# Reading an Interface on a Bet v I-Family Protein

## Tyr18 and its surroundings

Tyr18 of the target is the natural place to begin. It offers a broad aromatic ring on an open strand, with acidic Glu20 on the same strand and basic Lys128 nearby. A loop running from Asn2 to Val14 borders this patch, and Glu132 lies on a neighboring strand. The target is a Bet v I/Major latex protein domain-containing protein from *Punica granatum*, the pomegranate.

Target: MNPAISLSNLDMQVACTYQEFVIPISRERAFKGMAVDVHNLVVKAAPHIMKSVKTIHGDGGPGTIRECTYTKESGCSAIVGTLRVDILDAKNFVYRHTITDGDAYRMMYSVIVEMRYEALGHDKCICKMSTEHHPKEGITYKEEDIEKGNRTMMALYKAMQDYLVANPNAYV

The binder was a 67-residue minibinder whose first two helices faced this site.

Starting binder: DIFRARQELLREFFRDAKELFRRVRGNPRKQRAVKRIYLEFFRRLLRARDLAELRREFEAELEEIAQ

Backbone model:
């Protein structure tokens, strides 16, 4: 997926990214699939990247803890990551989670990912997405690791978008 | 293109913050302040109704640091 807006700031020793992209899916379908049901959708849509997502605690709302297992083929540095849902706001179409644990993340940093979906007519939406990386004290993160993580994330969203386009009755 | 004007505004703010960060290199307190302002800008982008107004607000904060 090629976002319409993409920013990163590694020159200021600040590790964050921002993307905006159009999804050719209504805001409602996109949010239901890519935020509310993401733990099921991502595995169906991108089995070459995400092997499994298991809910360890919670019912899907804020405070929910999930364990994400990535495939070796994904090129992801972390095989297993722990995700906490921070925001799931269906009224304003905002989703935020924090990846807090996992082999690479436990050693290096945590990542906050936040998304907002805005309608673009009845058949499309704009997803605004930000990431914020918090390295552990004394850990120096590498620009290439952050860029690789961002490419993997965008590949997951591309795959989920493609699944929703191919399955027009999903999440109606 | 609905993204072109937004992209340009974001690039201009990004440039201004990076330039100030470099200019205050000898002052760790000011560098931390520039970082904080830049991070807050990223956090506000998702919900900003008026990006030009948001940018003006954050440019004013950068100028206070530069004084």
């Amino acid at each position: 997926m090629n976002p319409a807006i993409s920013l990163s700031n590694l020159d200021m020793q600040v590790a964050c990214t921002y993307q905006e992209f159009v999804i050719p899916i209504s805001r409602e379908r996109a949010f239901k699939g890519m935020a509310v049901d993401v733990h099921n959708l991502v595995v169906k849509a991108a089995p070459h990247i995400m092997k499994s997502v298991k809910t360890i605690h919670g019912d899907g709302g804020p405070g929910t803890i999930r364990e994400c297992t990535y495939t070796k083929e994904s090129g992801c540095s972390a095989i297993v990551g722990t995700l906490r849902v921070d925001i799931l706001d269906a009224k304003n179409f905002v989703y935020r989670h924090t990846i807090t644990d996992g082999d690479a993340y436990r050693m290096m940093y945590s990542v906050i990912v936040e998304m907002r979906y805005e309608a673009l007519g009845h058949d499309k939406c704009i997803c605004k997405m930000s990431t914020e990386h918090h390295p552990k004290e004394g850990i120096t993160y590498k620009e290439e690791d952050i860029e690789k993580g961002n490419r993997t994330m965008m590949a997951l969203y591309k795959a989920m978008q493609d699944y929703l386009v191919a399955n027009p009755n999903a999440y109606v | 293109d609905i993204f072109r004007a937004r992209q340009e505004l974001l690039r201009e703010f990004f440039r201004d913050a990076k330039e100030l960060f470099r200019r205050v290199r000898g002052n760790p307190r000011k560098q931390r302040a520039v970082k904080r302002i830049y991070l807050e800008f990223f956090r506000r982008l998702l919900r900003a109704r008026d990006l030009a107004e948001l940018r003006r607000e954050f440019e004013a904060e950068l100028e206070e640091i530069a004084q």

In the starting model, the binder's Leu10, Phe42 and Leu45 lay against Tyr18, Arg6 formed a salt bridge with Glu20, and Arg43 formed one with Glu132. All structures and outcomes here were computed, not measured; any effect on binding is a model's prediction. Each step was compared with the baseline, the best design so far.

## Glu132 and the Val14 loop

Step 1 paired I2L with R43Q. The two mutations were predicted to compromise affinity for the target, so the baseline stood. Ile2 had no lasting contact with the target, while Arg43 bridged to Glu132. The model of the variant was too uncertain to show new contacts. A likely factor is that glutamine, being uncharged, could not replace that salt bridge.

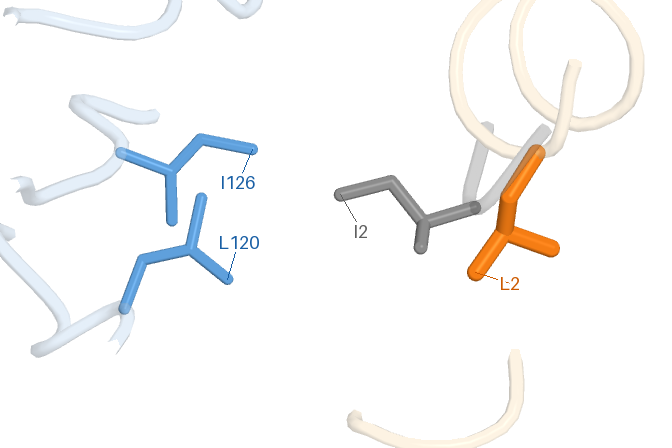
Close-up of I2L, with the old side chain in gray, the new one in orange, and the target's Leu120 and Ile126 in blue. Only one of the repeated predictions is pictured each time, with dashes for its possible hydrogen bonds; the text goes by what most predictions agree on, which may be fewer bonds.

Step 2: K18N with K35W — predicted call: much worse. Neither replacement was kept. Lys18 had rested against the target's Asp11, and Lys35 against Val14. No reliable arrangement emerged for either new side chain. Tryptophan is bulky and rigid where lysine is slender and flexible, which may have made it a poor fit beside Val14.

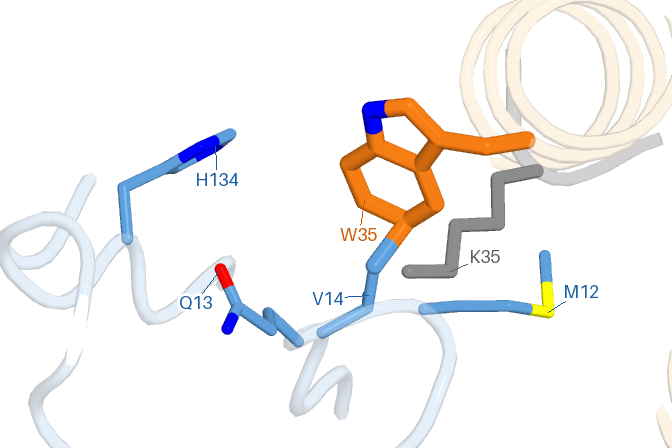
Close-up of K35W, with the target's Met12, Gln13, Val14 and His134.

## Asn9 and the strand at Thr17

In step 3 of the computational screen, K18T with F42H was predicted to strengthen binding, and the pair became the new baseline. Thr18 exchanged lysine's contact with Asp11 for a hydrogen bond to the target's Asn9. Phe42 had covered Cys16, Thr17 and Tyr18; His42 touched Leu7 and Cys16 and hydrogen-bonded to the backbone of Thr17 and Thr131. The binder's Tyr38 also moved from Cys16 to Val14. The gain plausibly came from the new polar contacts, though the two replacements were not separated.

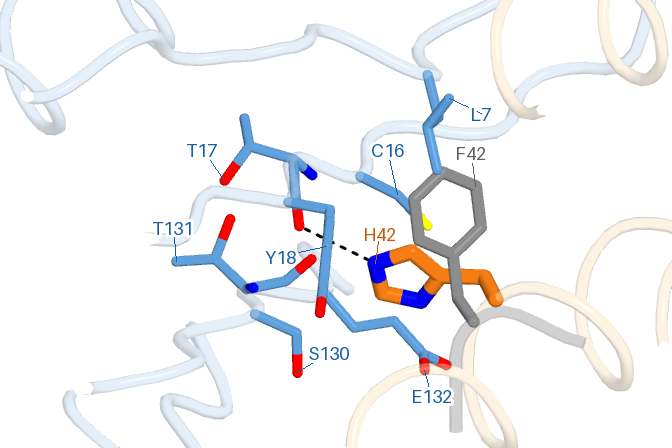
Close-up of F42H, with the target's Leu7, Cys16, Thr17, Tyr18, Ser130, Thr131 and Glu132.

## The loop from Leu7 to Val14

Step 4 combined F14V, K35R and R43E. As a result of these replacements, predicted affinity toward the target was lost by a wide margin, and the baseline was retained. Phe14 had touched the target's Leu7, Ser8 and Asn9. Lys35 had hydrogen-bonded to the backbone of Met12 and Gln13 while lying against Met12 and Val14, and Arg43 had bridged to Glu132. The variant's contacts could not be modelled with confidence. Glutamate at 43 would have set negative charge against negative charge, a probable contributor.

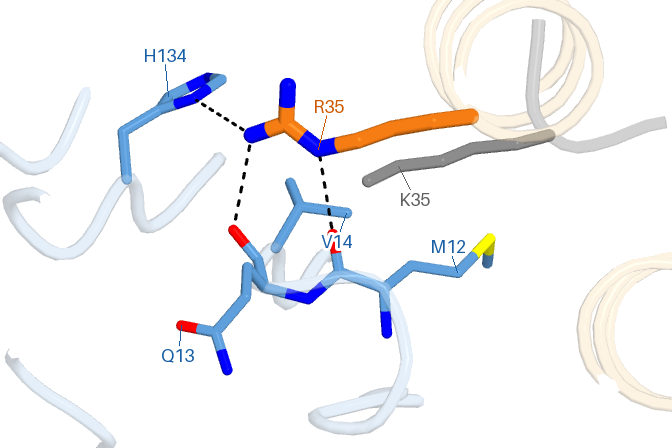
Close-up of K35R from the triple replacement, with the target's Met12, Gln13, Val14 and His134.

Step 5 looked at D1H with K35R. Predicted call: reduces binding. The baseline was unchanged. Residue 1 made no lasting contact before or after. Arg35 kept lysine's backbone hydrogen bonds and its contact with Met12, and added a hydrogen bond to His134, but left Val14. Elsewhere, Phe3 lost Val22, Leu10 lost Ile5 and Tyr38 lost Leu7, while Arg6 gained Tyr18. With changes in both directions, the contacts did not settle the cause.

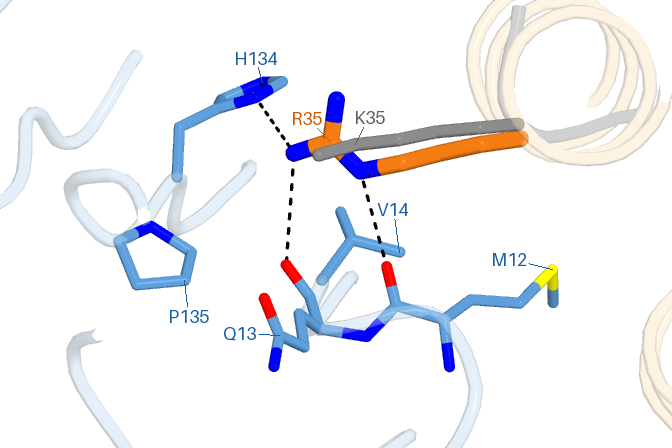
Close-up of K35R, the old binder laid onto the new pose, with the target's Met12, Gln13, Val14, His134 and Pro135.

Step 6 tried F14L with R43Y. Relative to the baseline, the pair greatly weakened the modelled association with the target and was dropped. Phe14's contacts with Leu7, Ser8 and Asn9 were at stake, as was Arg43's salt bridge with Glu132. The variant's own contacts remained unresolved. Tyrosine carries no positive charge to pair with Glu132, which probably contributed.

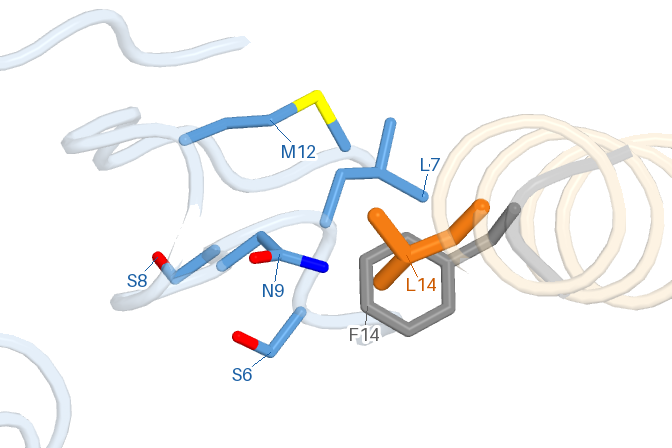
Close-up of F14L, the variant laid onto the earlier design's pose, with the target's Ser6, Leu7, Ser8, Asn9 and Met12.

Step 7 joined T18Q, R22I and L39N. These mutations were predicted to compromise affinity for the target severely, and none was carried forward. In the baseline, Thr18 hydrogen-bonded to Asn9, Arg22 formed a salt bridge with Asp11, and Leu39 lay against Val14. The model gave no dependable view of their successors. Isoleucine cannot form a salt bridge, so the loss of the Asp11 pairing is one reasonable explanation among three changes.

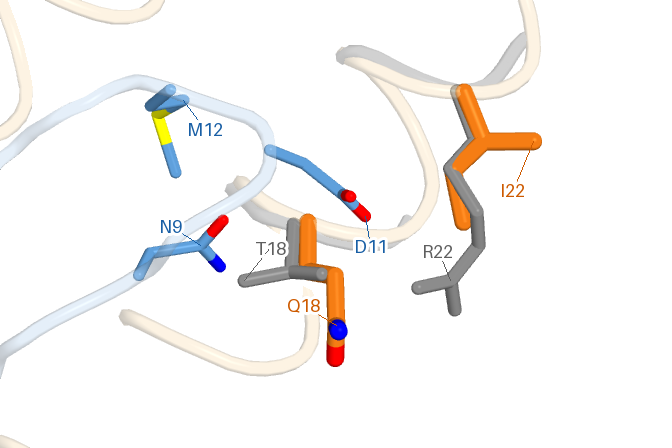
Close-up of T18Q and R22I, the variant laid onto the earlier design's pose, with the target's Asn9, Asp11 and Met12.

## The charged strands

Step 8: R43K with R47S — predicted call: much worse. The baseline held. Arg43 had paired with Glu132; Arg47 had paired with Glu114, despite lying near the like-charged Arg96. The replacements' contacts were again uncertain. Lysine preserved the charge at 43, so charge loss there cannot be the reason. Serine's lack of charge at 47 is a more likely factor, but the pair was not dissected.

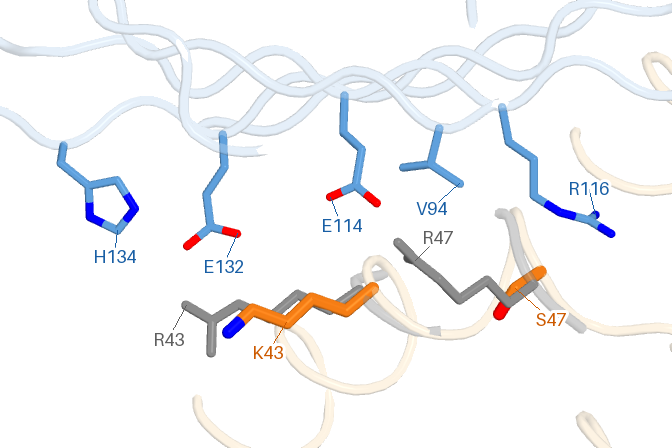
Close-up of R43K and R47S, the variant laid onto the earlier design's pose, with the target's Val94, Glu114, Arg116, Glu132 and His134.

In step 9 of the computational screen, K35Y with L46I was predicted to weaken binding strongly, and the baseline remained. Here the whole binder adopted a different pose. Lys35's contacts around Met12, Gln13 and Val14 gave way to Tyr35 touching Met1, Ser6 and Leu10. Leu46 had met Glu114, Lys128, Met129 and Ser130, with its backbone hydrogen-bonded to Arg116; Ile46 met Cys16, Glu132 and His134. Because the binder had moved, the contacts could not assign the loss to either side chain.

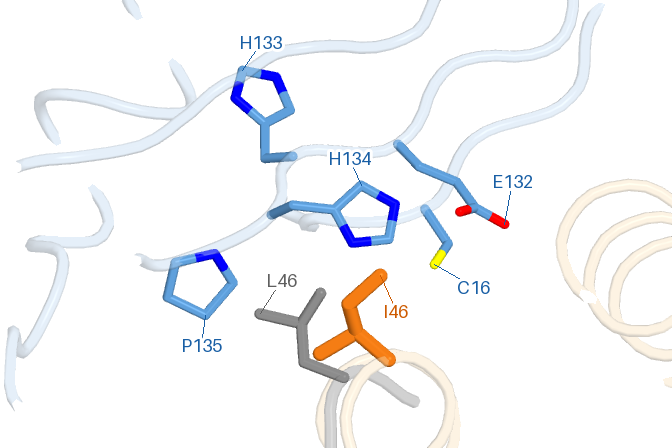
Close-up of L46I, the old binder laid onto the new pose, with the target's Cys16, Glu132, His133, His134 and Pro135.

## From Ile5 and Tyr18 to Asp11

Step 10 coupled L10G with F21Y. As a result, predicted affinity toward the target was lost by a large margin, and neither replacement was adopted. Leu10 had covered Ile5 and Tyr18; Gly10 made no lasting contact. Tyr21 kept phenylalanine's contacts with Asp11 and Met12 and added a hydrogen bond to the backbone of Asp11. The pose shifted, with small gains and losses elsewhere. Glycine has no side chain to cover Tyr18, which may explain much of the loss.

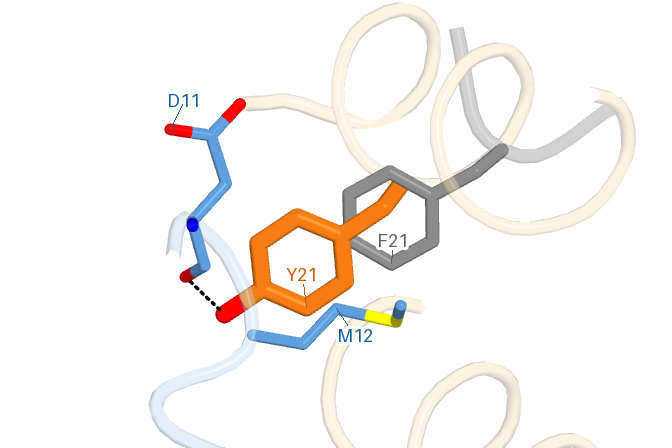
Close-up of F21Y, with the target's Asp11 and Met12.

Step 11 looked at F3H, F21N and H42N. Predicted call: reduces binding, and by a lot. The baseline was kept. The binder's Phe3 had met the target's Glu20, Phe21, Val22 and Ile126; His3 met only Asn2 and Glu20, with a hydrogen bond to the latter. Asn21 kept Met12 but lost Asp11. Asn42 kept Cys16 but lost Leu7 and the backbone hydrogen bonds to Thr17 and Thr131. The shared theme was lost contact, perhaps because each new side chain was smaller.

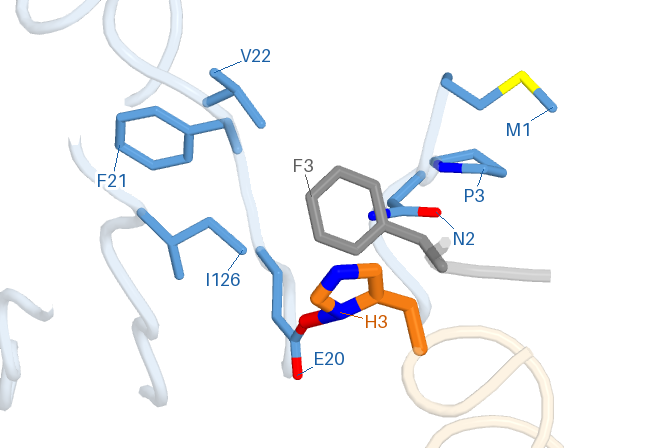
Close-up of F3H, with the target's Met1, Asn2, Pro3, Glu20, Phe21, Val22 and Ile126.

Step 12 tested K35D with L45K. Relative to the baseline, the pair greatly weakened the modelled association with the target and was set aside. Lys35 had held the Met12–Val14 loop, and Leu45 had rested on Tyr18. No trustworthy contacts were available for the variant. Aspartate is shorter than lysine and reverses its charge, so it probably could not take over lysine's role.

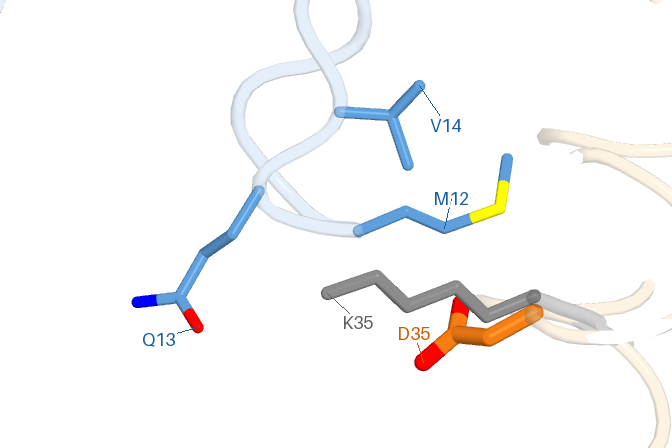
Close-up of K35D, the variant laid onto the earlier design's pose, with the target's Met12, Gln13 and Val14.

Step 13 paired F21Y with L45I. These mutations were predicted to boost affinity for the target, and both entered the new baseline. Tyr21 kept its contacts with Asp11 and Met12 and hydrogen-bonded to the backbone of Asp11. Ile45 stayed on Tyr18, as leucine had. His42 gained a hydrogen bond to Ser130 and Arg47 touched Val94, while Phe3 lost Val22 and Ile126, and Tyr38 lost Leu7. Tyrosine's added hydroxyl offers a plausible reason for the gain, but L45I was never tested alone.

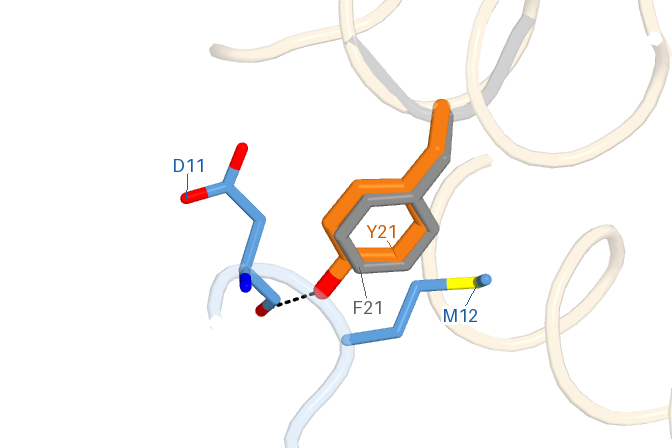
Close-up of F21Y, the old binder laid onto the new pose, with the target's Asp11 and Met12.

## Both helices against the loop and strands

Step 14: F14Y with Y21F — predicted call: much worse. The baseline stayed as it was. Phe14 had touched Leu7, Ser8 and Asn9, whereas Tyr14 touched only Met12. Phe21 kept Asp11 and Met12 but lost the hydrogen bond to Asp11's backbone, since it has no hydroxyl. That missing bond may have contributed alongside the change at 14; the two effects could not be separated.

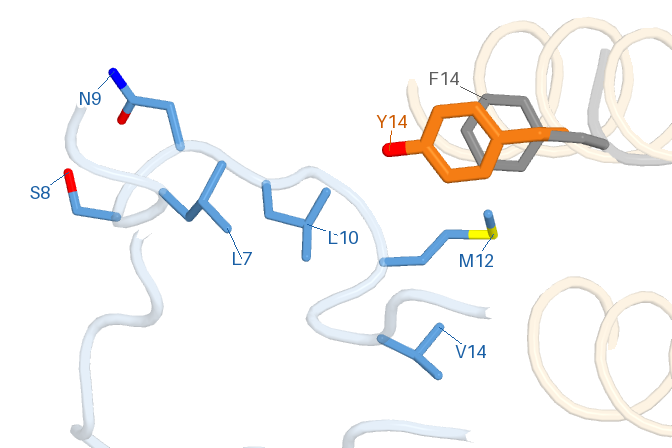
Close-up of F14Y, with the target's Leu7, Ser8, Asn9, Leu10, Met12 and Val14.

In step 15 of the computational screen, K35D with R43Y was predicted to weaken binding strongly, and it was not retained. Lys35 had hydrogen-bonded to Met12's backbone and lain against Met12 and Val14. Arg43 had bridged to Glu132, though it also sat near the like-charged Arg96. The new contacts could not be read reliably. With aspartate and tyrosine in place, both positive charges were gone, a likely disadvantage beside Glu132.

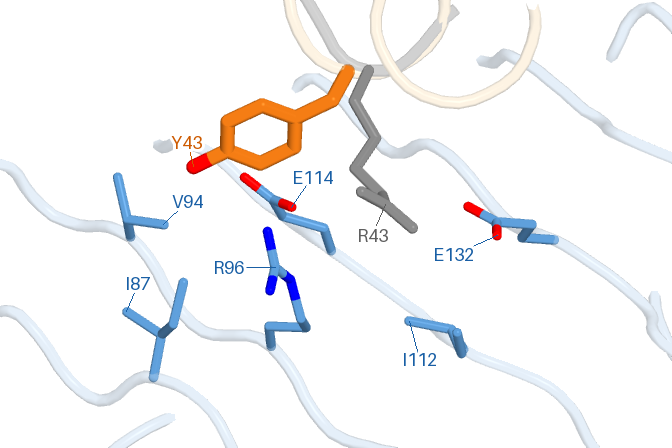
Close-up of R43Y, the variant laid onto the earlier design's pose, with the target's Ile87, Val94, Arg96, Ile112, Glu114 and Glu132.

Step 16 joined F3L with R47K. As a result, predicted affinity toward the target was lost, and the baseline was unchanged. Phe3 had met Asn2, Tyr18 and Glu20; Leu3 kept Asn2 and Glu20 but left Tyr18. Arg47 had touched Val94 and bridged to Glu114; Lys47 instead came near the like-charged Arg116. Leucine's smaller, non-aromatic side chain may have covered Tyr18 less well.

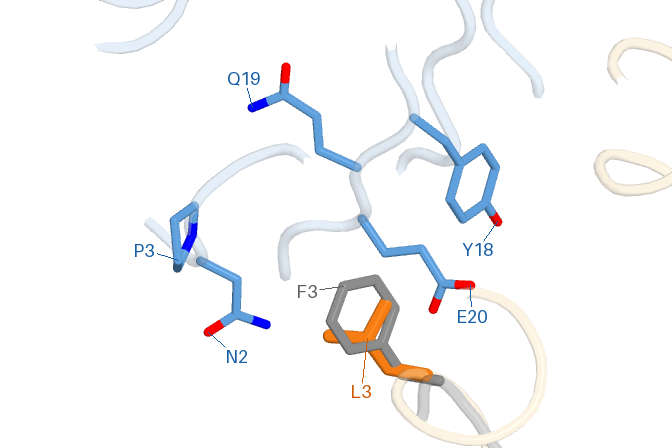
Close-up of F3L, with the target's Asn2, Pro3, Tyr18, Gln19 and Glu20.

Step 17 looked at T18W with L39Y. Predicted call: reduces binding, again by a lot. Neither was carried forward. Thr18 had hydrogen-bonded to Asn9, and Leu39 had lain against Val14 and Glu132. The modelled variant was too unsettled to show what replaced them. Tryptophan is much larger than threonine, so crowding near Asn9 is a possible cause.

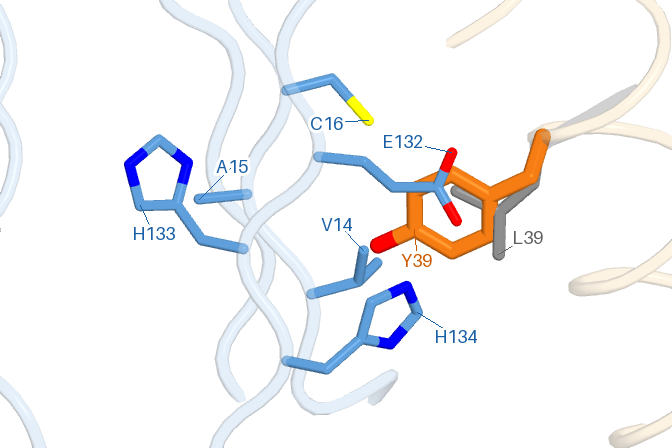
Close-up of L39Y, the variant laid onto the earlier design's pose, with the target's Val14, Ala15, Cys16, Glu132, His133 and His134.

## Glu20, Lys128 and Glu114

Step 18 tried R6M with I45L. Relative to the baseline, the pair weakened the modelled association with the target, and the baseline held. Arg6 had touched Tyr18 and bridged to Glu20, although Lys128 lay close by with the same charge. Met6 touched Tyr18 and Glu20 without a salt bridge, and Leu45 stayed on Tyr18. Tyr21 also lost its hydrogen bond to Asp11's backbone. Methionine's lack of charge is the simplest explanation.

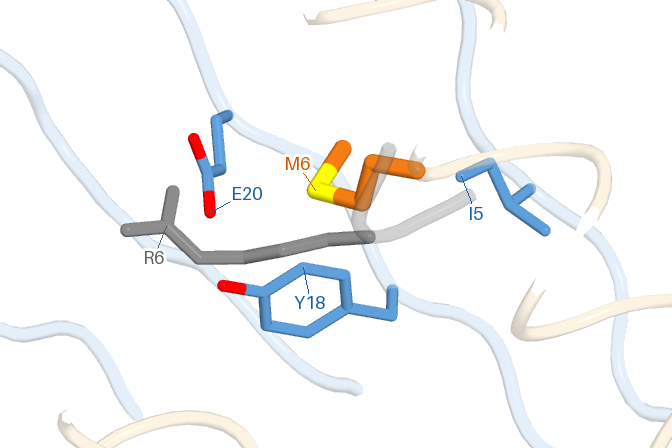
Close-up of R6M, the old binder laid onto the new pose, with the target's Ile5, Tyr18 and Glu20.

Step 19 combined R6K, L46A and E63A. These mutations were predicted to boost affinity for the target, and all three joined the new baseline. Lys6 kept arginine's contact with Tyr18, its salt bridge with Glu20 and its closeness to Lys128. Leu46 had touched Tyr18, Glu114, Lys128, Met129 and Ser130; Ala46 kept only Tyr18 and Lys128, with its own backbone hydrogen-bonded to Lys128. Residue 63 made no lasting contact before or after. Arg47 lost both Val94 and its salt bridge with Glu114. The contacts did not explain the gain.

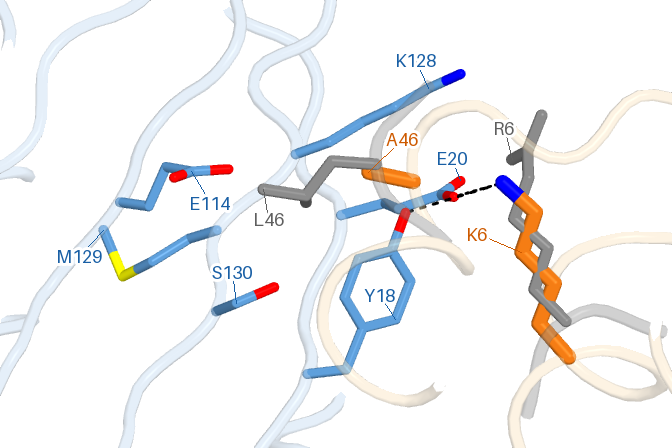
Close-up of L46A and R6K, with the target's Tyr18, Glu20, Glu114, Lys128, Met129 and Ser130.

## The completed interface

The step 19 design was the overall best, predicted to bind far better than the starting binder, with a confidently modelled interface.

Final binder: DIFRAKQELLREFFRDATELYRRVRGNPRKQRAVKRIYLEFHRRIARARDLAELRREFEAELAEIAQ

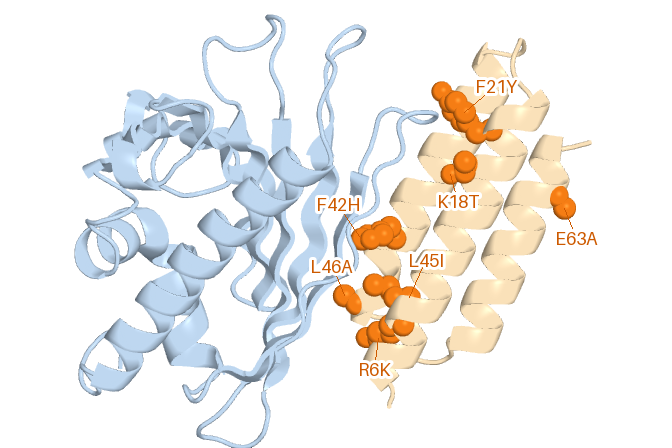
The whole final complex, with the target in pale blue, the binder in pale orange, and the side chains that differ from the start as orange spheres.

## What this target wants from a binder

The predictions favored nonpolar cover over the target's Tyr18. Binder positions 3, 10 and 45 supplied it in the final model: Phe3 ranked ahead of the pairs or trios carrying histidine or leucine, Leu10 ahead of a pair with glycine, and Ile45 sat in the best design. Position 6 suited a positive side chain facing Glu20; lysine and arginine both formed that salt bridge, whereas methionine did not.

Along the loop, the predictions favored phenylalanine at 14, tyrosine at 21, arginine at 22 and lysine at 35. Tyr21 joined an aromatic ring to a hydrogen bond at Asp11, Arg22 paired with Asp11, and Lys35 held Met12 and Val14. Threonine at 18 was favored over the larger glutamine and tryptophan. Leucine at 39, beside Val14 and Glu132, was favored over asparagine and tyrosine.

On the second helix, histidine at 42 and arginine at 43 were favored, the latter opposite Glu132. Even lysine at 43 appeared only in a losing pair. Alanine at 46 was acceptable, perhaps beneficial. Arginine at 47 outlasted serine and lysine, yet its bridge to Glu114 was absent from the best model, so that bridge did not seem essential.

The predictions advised against negative charge at 35 or 43, a missing side chain at 10, and uncharged residues at 6 or 22. Nearly all of these lessons come from replacements made together, so each is a preference to test singly, not a settled rule.